Scientist: The target is the flagellar secretion chaperone FliS from Hydrogenibacillus: MYGGAMQYRMNQVLTAPPEELVLLLYDAAIKSGRQAVRAIAERDFAAANDRLIHMQEVLAALIRGLDLERPPARELYQLYDFMTRHLIAANLKKDAQNVQDVLALLEDLRETWAQAIRLARAEGAADRAAAPDDRRA

The starting nanobody, numbered sequentially like the target, is: EVQLQASGGGLVQPGGSLRLSCAASGITVSNYWNSWYRQAPGKQREVVATIFQKGFATYQDSVEGRFTISRDMAKNTVYLQMNSLKPEDTAVYFCNAVMIPRSDDDYWGQGTQVTVSS

Co-folded model of the target and the binder:
């Protein structure tokens, strides 16, 4: 059983559309990573540890959500596993650079995912435009 | 009507190099995650390298530092540069394109044989 805050996020995330779910998880990990970098700079290593563990928990949730029979789950698994191992090393060394490297990857992933959602929505809007829809302005 | 054409395989001695090409039609490669997979005889197909939309790339541990995935947007083509080849790299190589976030369909090229033999 996850902690209370993580349980609440998981329940909220499970009721969101699947593509928005992934964006929420990326945003949570990015926020925690930025907080960890600040904590390391301030030598607040208890806070850094807490934020880095939260990032790992978010990555674990992303991994658990993968259906490995469906692409691109295998590629995502390798990437999430790489990030998890990199964050563990960052926490052992209290190395902000390793956290920043993972942050850059998460931000690129988030942008990639958001762009894919925009393309899918444009395709869906084209489908709806082909069908009658008389909603008044 | 989506077509991925993989080519560039061959026979090479250990330490040699090959460049695989995956020419795409019916899709724009930059809208997809593009991967190279390989399958050795009697083994499961495995992902070797992936290039993401923004150009970040991931590699299987056994090939990192030796292989480079890249793409040419003008030619709509994905490449795998394979250097310092080893007999363990012998496999049929396949290119793959998948659209995020919902990917019930991915696209596969025909296999191209790479044989590394002393």
């Amino acid at each position: 059983m996850y902690g209370g805050a993580m349980q609440y996020r998981m329940n909220q995330v499970l009721t969101a559309p699947p593509e928005e779910l992934v964006l929420l998880l990326y945003d949570a990990a990015i926020k925690s990573g930025r907080q960890a970098v600040r904590a390391i700079a301030e030598r607040d290593f208890a806070a850094a540890n807490d934020r880095l563990i939260h990032m790992q928990e978010v990555l674990a949730a992303l991994i658990r959500g993968l259906d490995l029979e469906r692409p691109p789950a295998r590629e995502l698994y390798q990437l999430y596993d790489f990030m998890t191992r990199h964050l563990i090393a960052a926490n052992l060394k209290k190395d902000a650079q390793n956290v920043q490297d993972v942050l850059a990857l998460l931000e690129d992933l988030r942008e990639t995912w958001a762009q894919a959602i925009r393309l899918a929505r444009a395709e869906g809007a084209a489908d709806r435009a082909a069908a009658p829809d008389d909603r008044r302005a | 009507e989506v077509q991925l054409q993989a080519s560039g395989g061959g026979l090479v001695q250990p330490g040699g190099s090959l460049r695989l090409s995956c020419a795409a039609s019916g899709i724009t490669v930059s809208n997809y995650w593009n991967s190279w997979y390989r399958q050795a005889p009697g083994k499961q197909r495995e992902v070797v390298a992936t290039i993401f939309q923004k150009g970040f790339a991931t590699y299987q541990d056994s090939v990192e530092g030796r292989f480079t995935i890249s793409r040419d947007m003008a030619k709509n083509t994905v490449y795998l540069q394979m250097n310092s080849l080893k007999p363990e790299d012998t496999a049929v190589y396949f290119c793959n394109a998948v659209m995020i976030p919902r990917s019930d369909d991915d696209y596969w090229g025909q296999g191209t044989q790479v044989t590394v033999s002393s």

Colleague: Every structure and binding effect here is computed rather than measured.

Scientist: What does W33Y in the nanobody's CDR1 do?

Colleague: Predicted binding is weaker, so the start remains the working design. Tyrosine offers a smaller ring and a hydroxyl, but neither design docks reliably, so contacts cannot explain the difference.

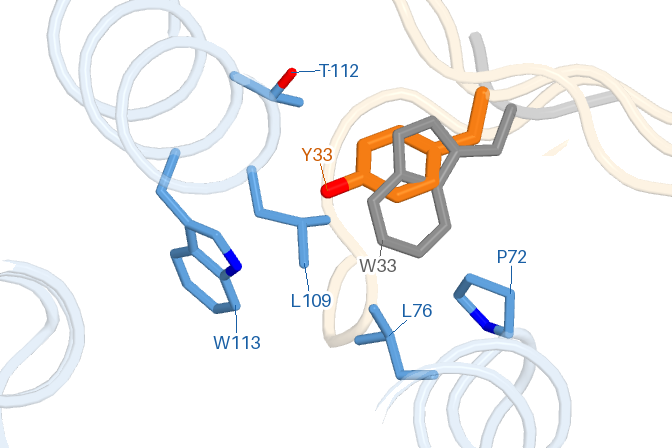
W33Y near target Pro72, Leu76 and Trp113, with the old side chain gray, the new one orange and target residues blue. Here and below, any dashes link polar atoms that lie close in one sampled model; the text goes by what most predictions agree on, which may be fewer bonds.

Scientist: And W33F, with I100L and S103P in CDR3?

Colleague: Predicted affinity is lower. The mutations shrink a ring, move a branch and restrict the backbone, but the placement stays too uncertain to blame any one.

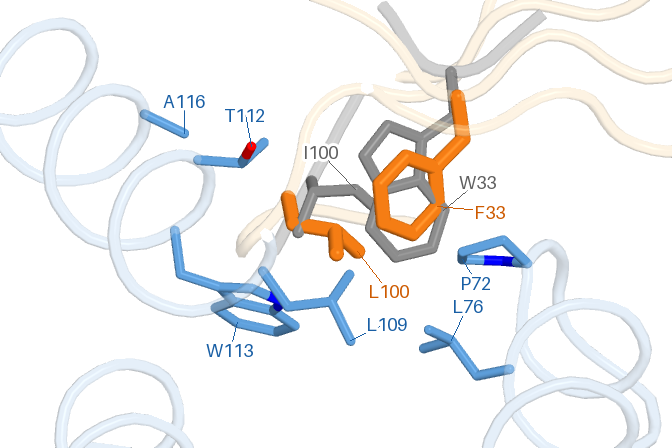
I100L and W33F near target Leu76, Leu109 and Trp113.

Scientist: What about W33V, with K54Y and F56H in CDR2?

Colleague: This variant is predicted to bind more weakly. It gives up two large hydrophobic rings and a positive charge, again without a dependable model of the interface.

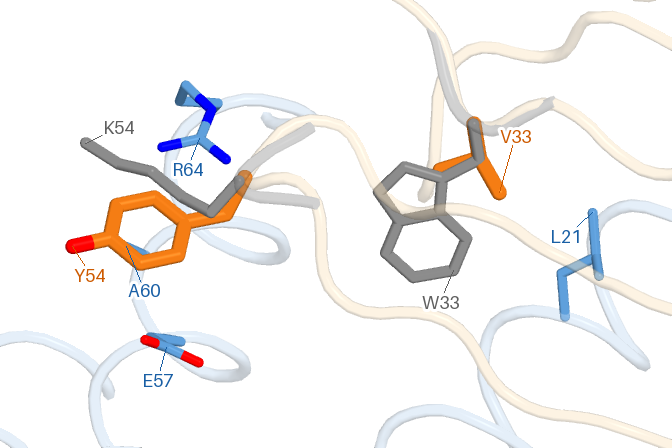
W33V and K54Y in superposed models, with target Leu21, Glu57 and Arg64.

Scientist: How does D104Y in CDR3 fare?

Colleague: Predicted affinity increases, making this the working design. The nanobody now has a credible placement, with its Trp33, Phe56 and Ile100 against largely hydrophobic target surface. Tyr104 itself only grazes target Arg70 and Pro71, so its contacts hardly explain the gain.

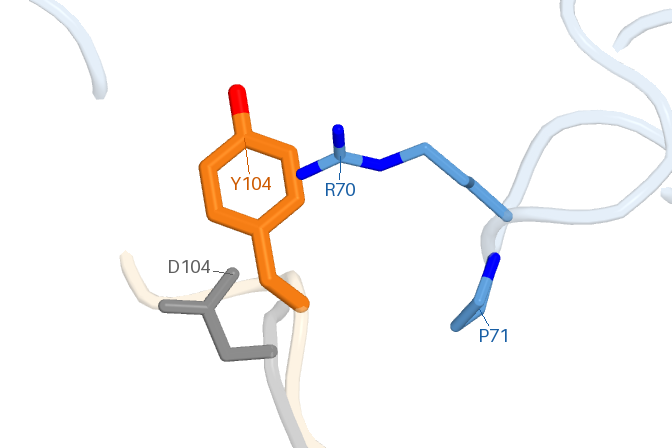
D104Y in superposed models, with target Arg70 and Pro71.

Scientist: Suppose we add F56T and T58F in CDR2, plus Y104L?

Colleague: Predicted binding is much weaker, and the docking becomes uncertain. In the working design, Phe56 lies against target Leu79, Phe82 and Leu105, while Thr58 and Tyr104 make only glancing contacts. Small, polar threonine probably covers that hydrophobic patch poorly, though its effect is not isolated.

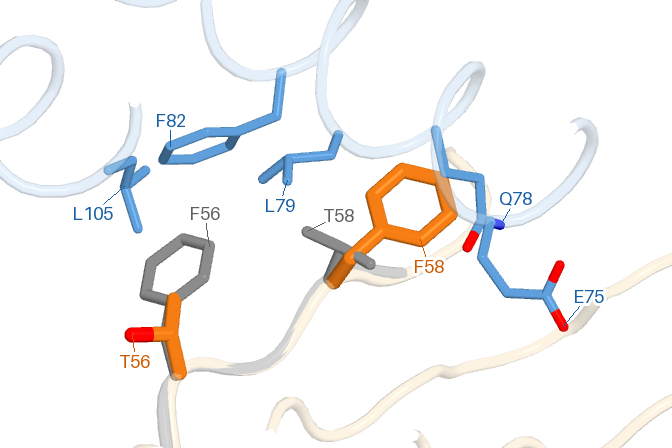
F56T and T58F in superposed models, with target Leu79, Phe82 and Leu105.

Scientist: What happens with W33F, I100L and Y104D?

Colleague: Predicted affinity decreases, with no reliable placement. Trp33 normally spans target Pro72, Glu75, Leu76 and Leu109, and Ile100 meets target Pro72, Thr112 and Trp113. A smaller ring at 33 may leave a gap, but the variant also undoes the earlier mutation at 104.

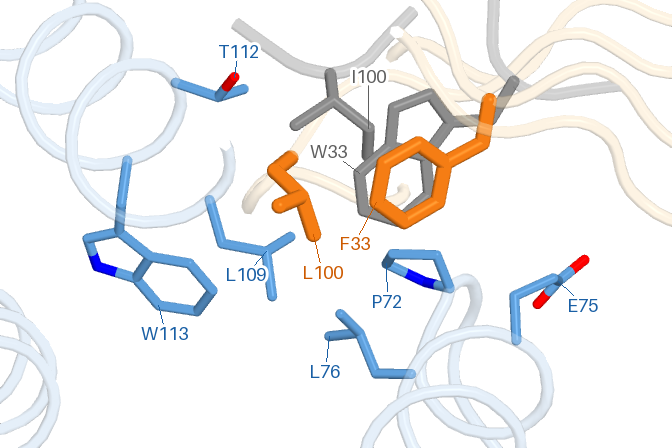
I100L and W33F near target Pro72, Leu76 and Trp113.

Scientist: And T58V, I100W and D106M?

Colleague: The variant is predicted to bind far more weakly, and its position is unclear. Tryptophan may be too bulky where Ile100 meets target Thr112 and Trp113. Methionine also replaces CDR3's Asp106, which rests against target Pro71, so the cause is unresolved.

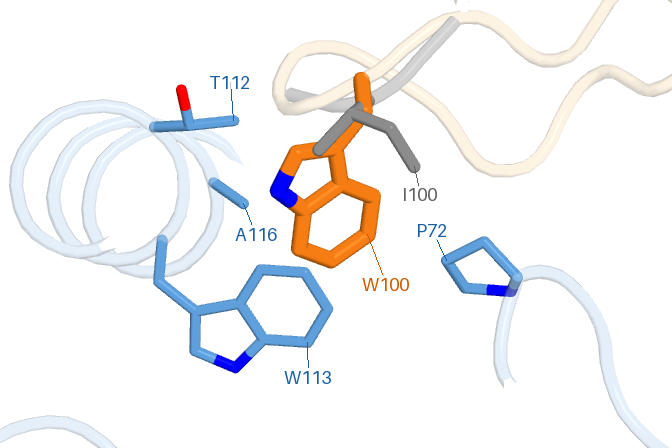
I100W in superposed models, with target Pro72, Thr112 and Trp113.

Scientist: What about S35E in CDR1, T50V in CDR2 and I100S?

Colleague: Predicted affinity is much lower, and no convincing complex emerges. In the working design, Ser35 hydrogen-bonds to target Glu75, and Thr50 sits against that same residue. Glutamate would put like charges together, valine removes a hydroxyl, and serine at 100 sacrifices hydrophobic contact. Any could contribute.

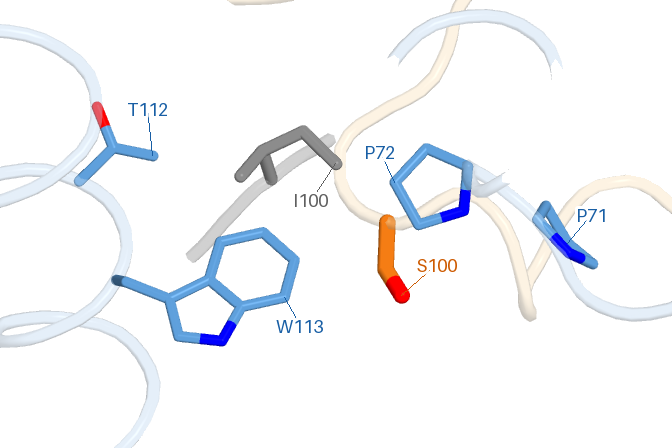
I100S in superposed models, with target Pro72, Thr112 and Trp113.

Scientist: And T50V with P101L and S103N in CDR3?

Colleague: Predicted binding is far weaker, with the docking unsettled. Besides altering Thr50 beside target Glu75, this replaces Pro101, which leans on target Gln115 and Ala116, and Ser103, which skims target Pro71 and Pro72. Larger side chains might crowd the loop.

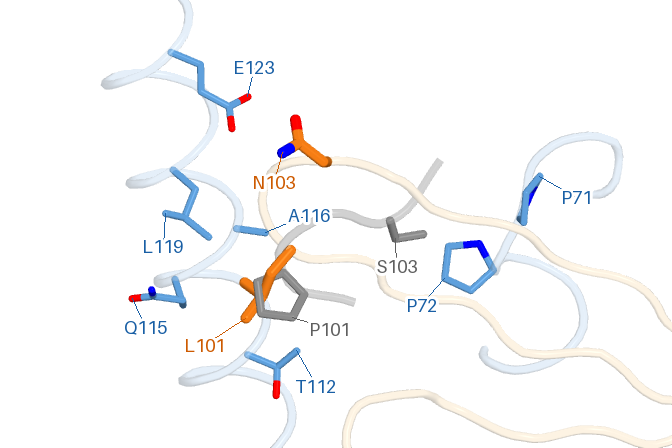
P101L and S103N in superposed models, with target Pro71, Gln115 and Ala116.

Scientist: How about F52Y in CDR2, with T58F and I100L?

Colleague: Predicted affinity falls sharply, leaving no trustworthy placement. Phe52 rests on target Leu79, and Thr58 brushes target Gln78 and Leu79. The changes at 52 and 100 are conservative, so the new ring at 58 is a suspect, though unproven.

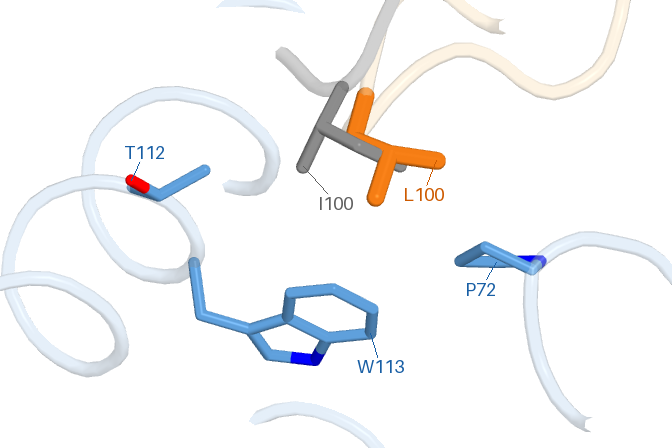
I100L in superposed models, with target Pro72, Thr112 and Trp113.

Scientist: What of Y59P in CDR2, I100V and Y104L?

Colleague: This is predicted to bind much more weakly, and it docks unreliably. Tyr59 only brushes target Gln78, but proline could distort the nanobody's backbone there. Valine also offers less surface than Ile100 to target Thr112 and Trp113.

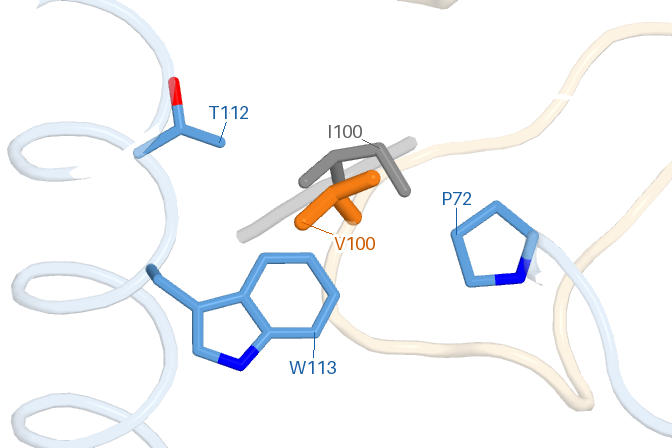
I100V in superposed models, with target Pro72, Thr112 and Trp113.

Scientist: And W33F, I100A and P101S?

Colleague: Predicted affinity is far lower, and the interface is no longer well defined. All three mutations trim residues that cover the target from Pro72 and Leu76 across to Trp113 and Ala116. Together they probably remove too much hydrophobic surface.

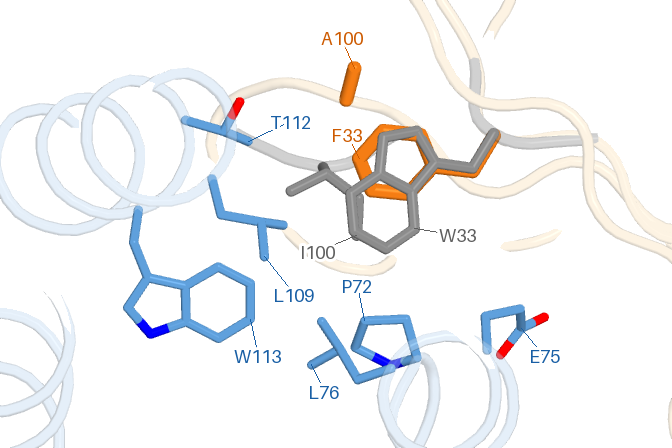
W33F and I100A in superposed models, with target Leu76, Leu109 and Trp113.

Scientist: What do T58W and Y59V do, with V98K in CDR3?

Colleague: They make predicted binding much weaker and the placement uncertain. Val98 sits against target Pro72, where lysine could bury a charge. Tryptophan may also be oversized for Thr58's spot beside target Gln78 and Leu79.

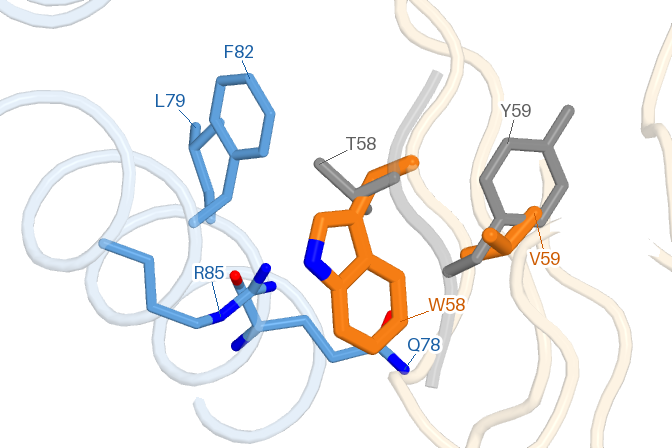
T58W and Y59V in superposed models, with target Gln78, Leu79 and Phe82.

Scientist: And F52Y and T58V, with R102K in CDR3?

Colleague: Predicted binding is stronger, and all three enter the working design. Tyr52 keeps its ring against target Leu79 and adds a hydrogen bond to the backbone of target Glu75. Val58 settles against target Gln78 and Phe82, making firmer contact than threonine. Lys102 lacks a steady partner, whereas arginine grazed target Leu119.

The CDR2 contacts plausibly explain the gain. Both of those mutations also appear in variants with weaker predicted binding, so the accompanying changes matter.

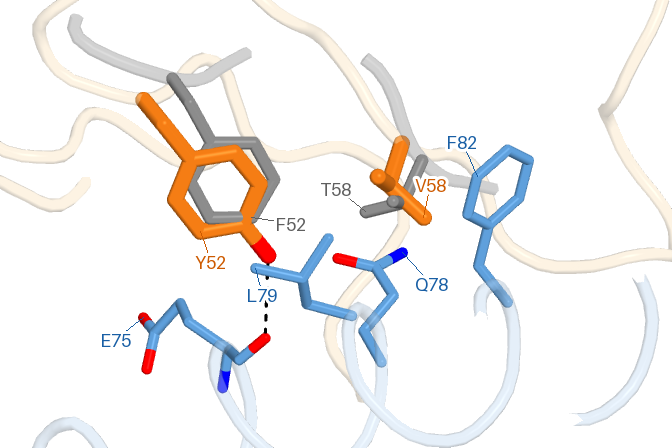
F52Y and T58V with target Glu75, Gln78, Leu79 and Phe82.

Scientist: What about V58L, I100L and P101A?

Colleague: Predicted affinity is higher, so this becomes the working design. The longer Leu58 reaches target Leu79 as well as Gln78 and Phe82. Leu100 adds target Pro72 to Thr112 and Trp113, which isoleucine touches in the preceding design, and Tyr52 now also lies against target Glu75. Ala101 gives up proline's contact with target Trp113 and just grazes Ala116.

Fuller hydrophobic coverage may outweigh that loss, although I100L's mixed showing argues against crediting it alone.

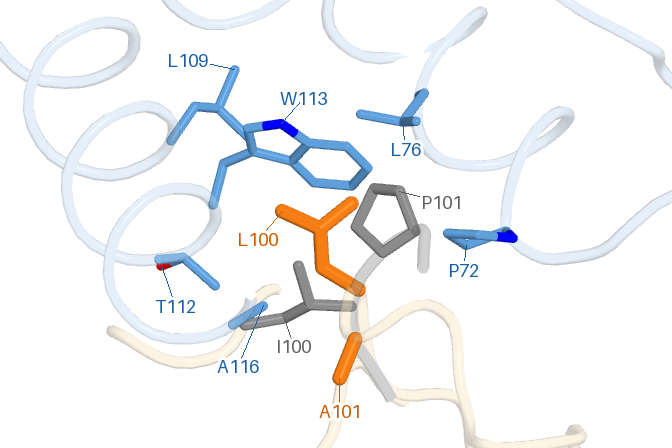
I100L and P101A with target Pro72, Thr112, Trp113 and Ala116.

Scientist: How do W33M, F56I and D106W fare?

Colleague: Predicted affinity decreases steeply, and the docking loses its definition. The variant removes Trp33's ring from target Leu76 and Leu109, and Phe56's from target Leu79, Phe82 and Leu105. Hydrophobicity alone may not substitute for those flat shapes, though the added bulk at 106, beside target Pro71, could also interfere.

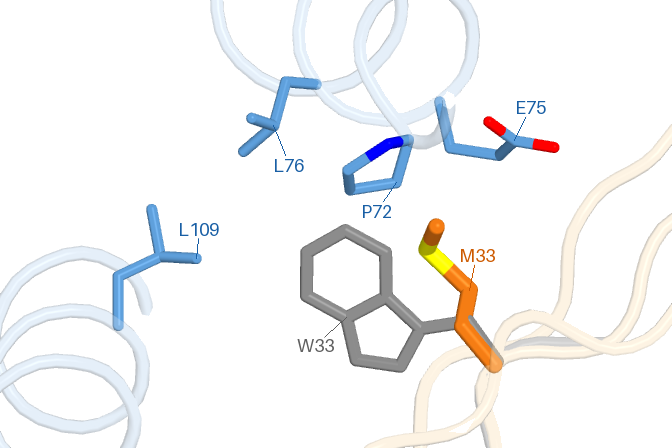
W33M in superposed models, with target Pro72, Glu75, Leu76 and Leu109.

Scientist: And M99R, L100Y and Y104D, all in CDR3?

Colleague: This variant is predicted to bind more tightly and becomes the working design. Tyr100 keeps target Thr112 and Trp113, loses Pro72, and extends to Leu76, Leu109 and Tyr26, with a hydrogen bond to Tyr26. Its ring and hydroxyl seem suited to a hydrophobic site containing a polar partner, though the mutation is not isolated.

Arg99 grazes target Pro72, where methionine had no steady contact. Neither residue at 104 has a lasting partner, so tyrosine there appears dispensable by now. Elsewhere, Val98 gains contact with target Glu75, Ala101 meets target Trp113, and Lys102 hydrogen-bonds to target Gln115, while Lys54 loses a salt bridge to target Glu111.

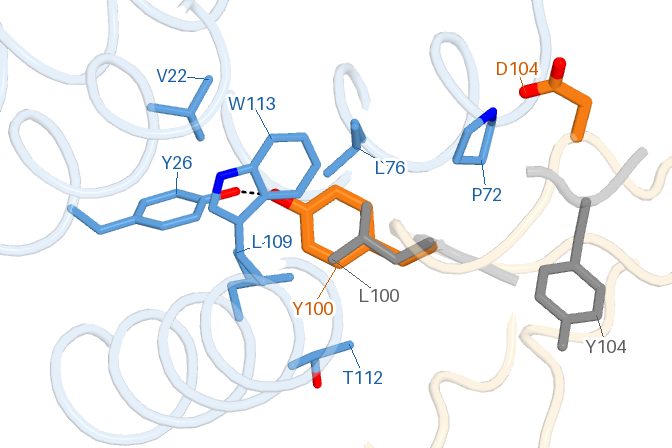
L100Y and Y104D with target Tyr26, Leu76, Leu109 and Trp113.

Scientist: Which design is best overall?

Colleague: That last variant, with a confidently modelled interface and far stronger predicted binding than the start. It carries F52Y, T58L, M99R, I100Y, P101A and R102K: EVQLQASGGGLVQPGGSLRLSCAASGITVSNYWNSWYRQAPGKQREVVATIYQKGFALYQDSVEGRFTISRDMAKNTVYLQMNSLKPEDTAVYFCNAVRYAKSDDDYWGQGTQVTVSS

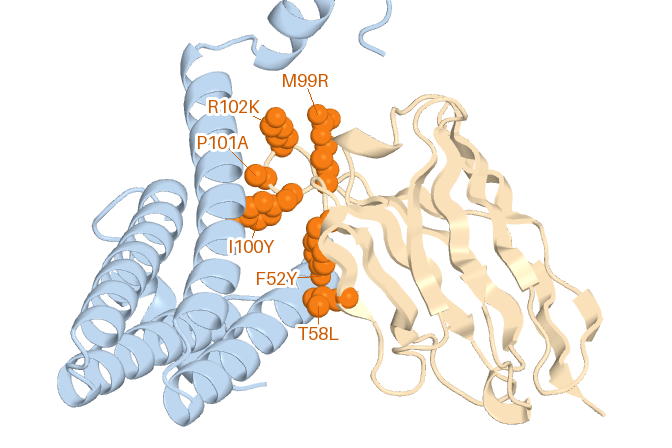
The whole final complex, with the target pale blue, the nanobody pale orange and side chains differing from the start as orange spheres.

Scientist: So what does this target want from a binder?

Colleague: The predictions favor covering its hydrophobic helical surface with well-fitted side chains. That means Trp33 over target Pro72, Leu76 and Leu109, Tyr100 reaching target Tyr26 and Trp113, and Phe56 with the medium-sized Leu58 on target Leu79 and Phe82. Val98 and a small Ala101 complete the packing, and Asp106 rests on target Pro71.

Polar partners complement this: Tyr52 and framework Tyr37 hydrogen-bond to target Glu75, Lys54 forms a salt bridge with target Asp108, and Lys102 hydrogen-bonds to target Gln115.

The predictions disfavor replacing Trp33 or Phe56, putting large rings at 58, using tryptophan or small residues at 100, and adding negative charge beside target Glu75. Most of those warnings come from combined mutations, so they remain inferences.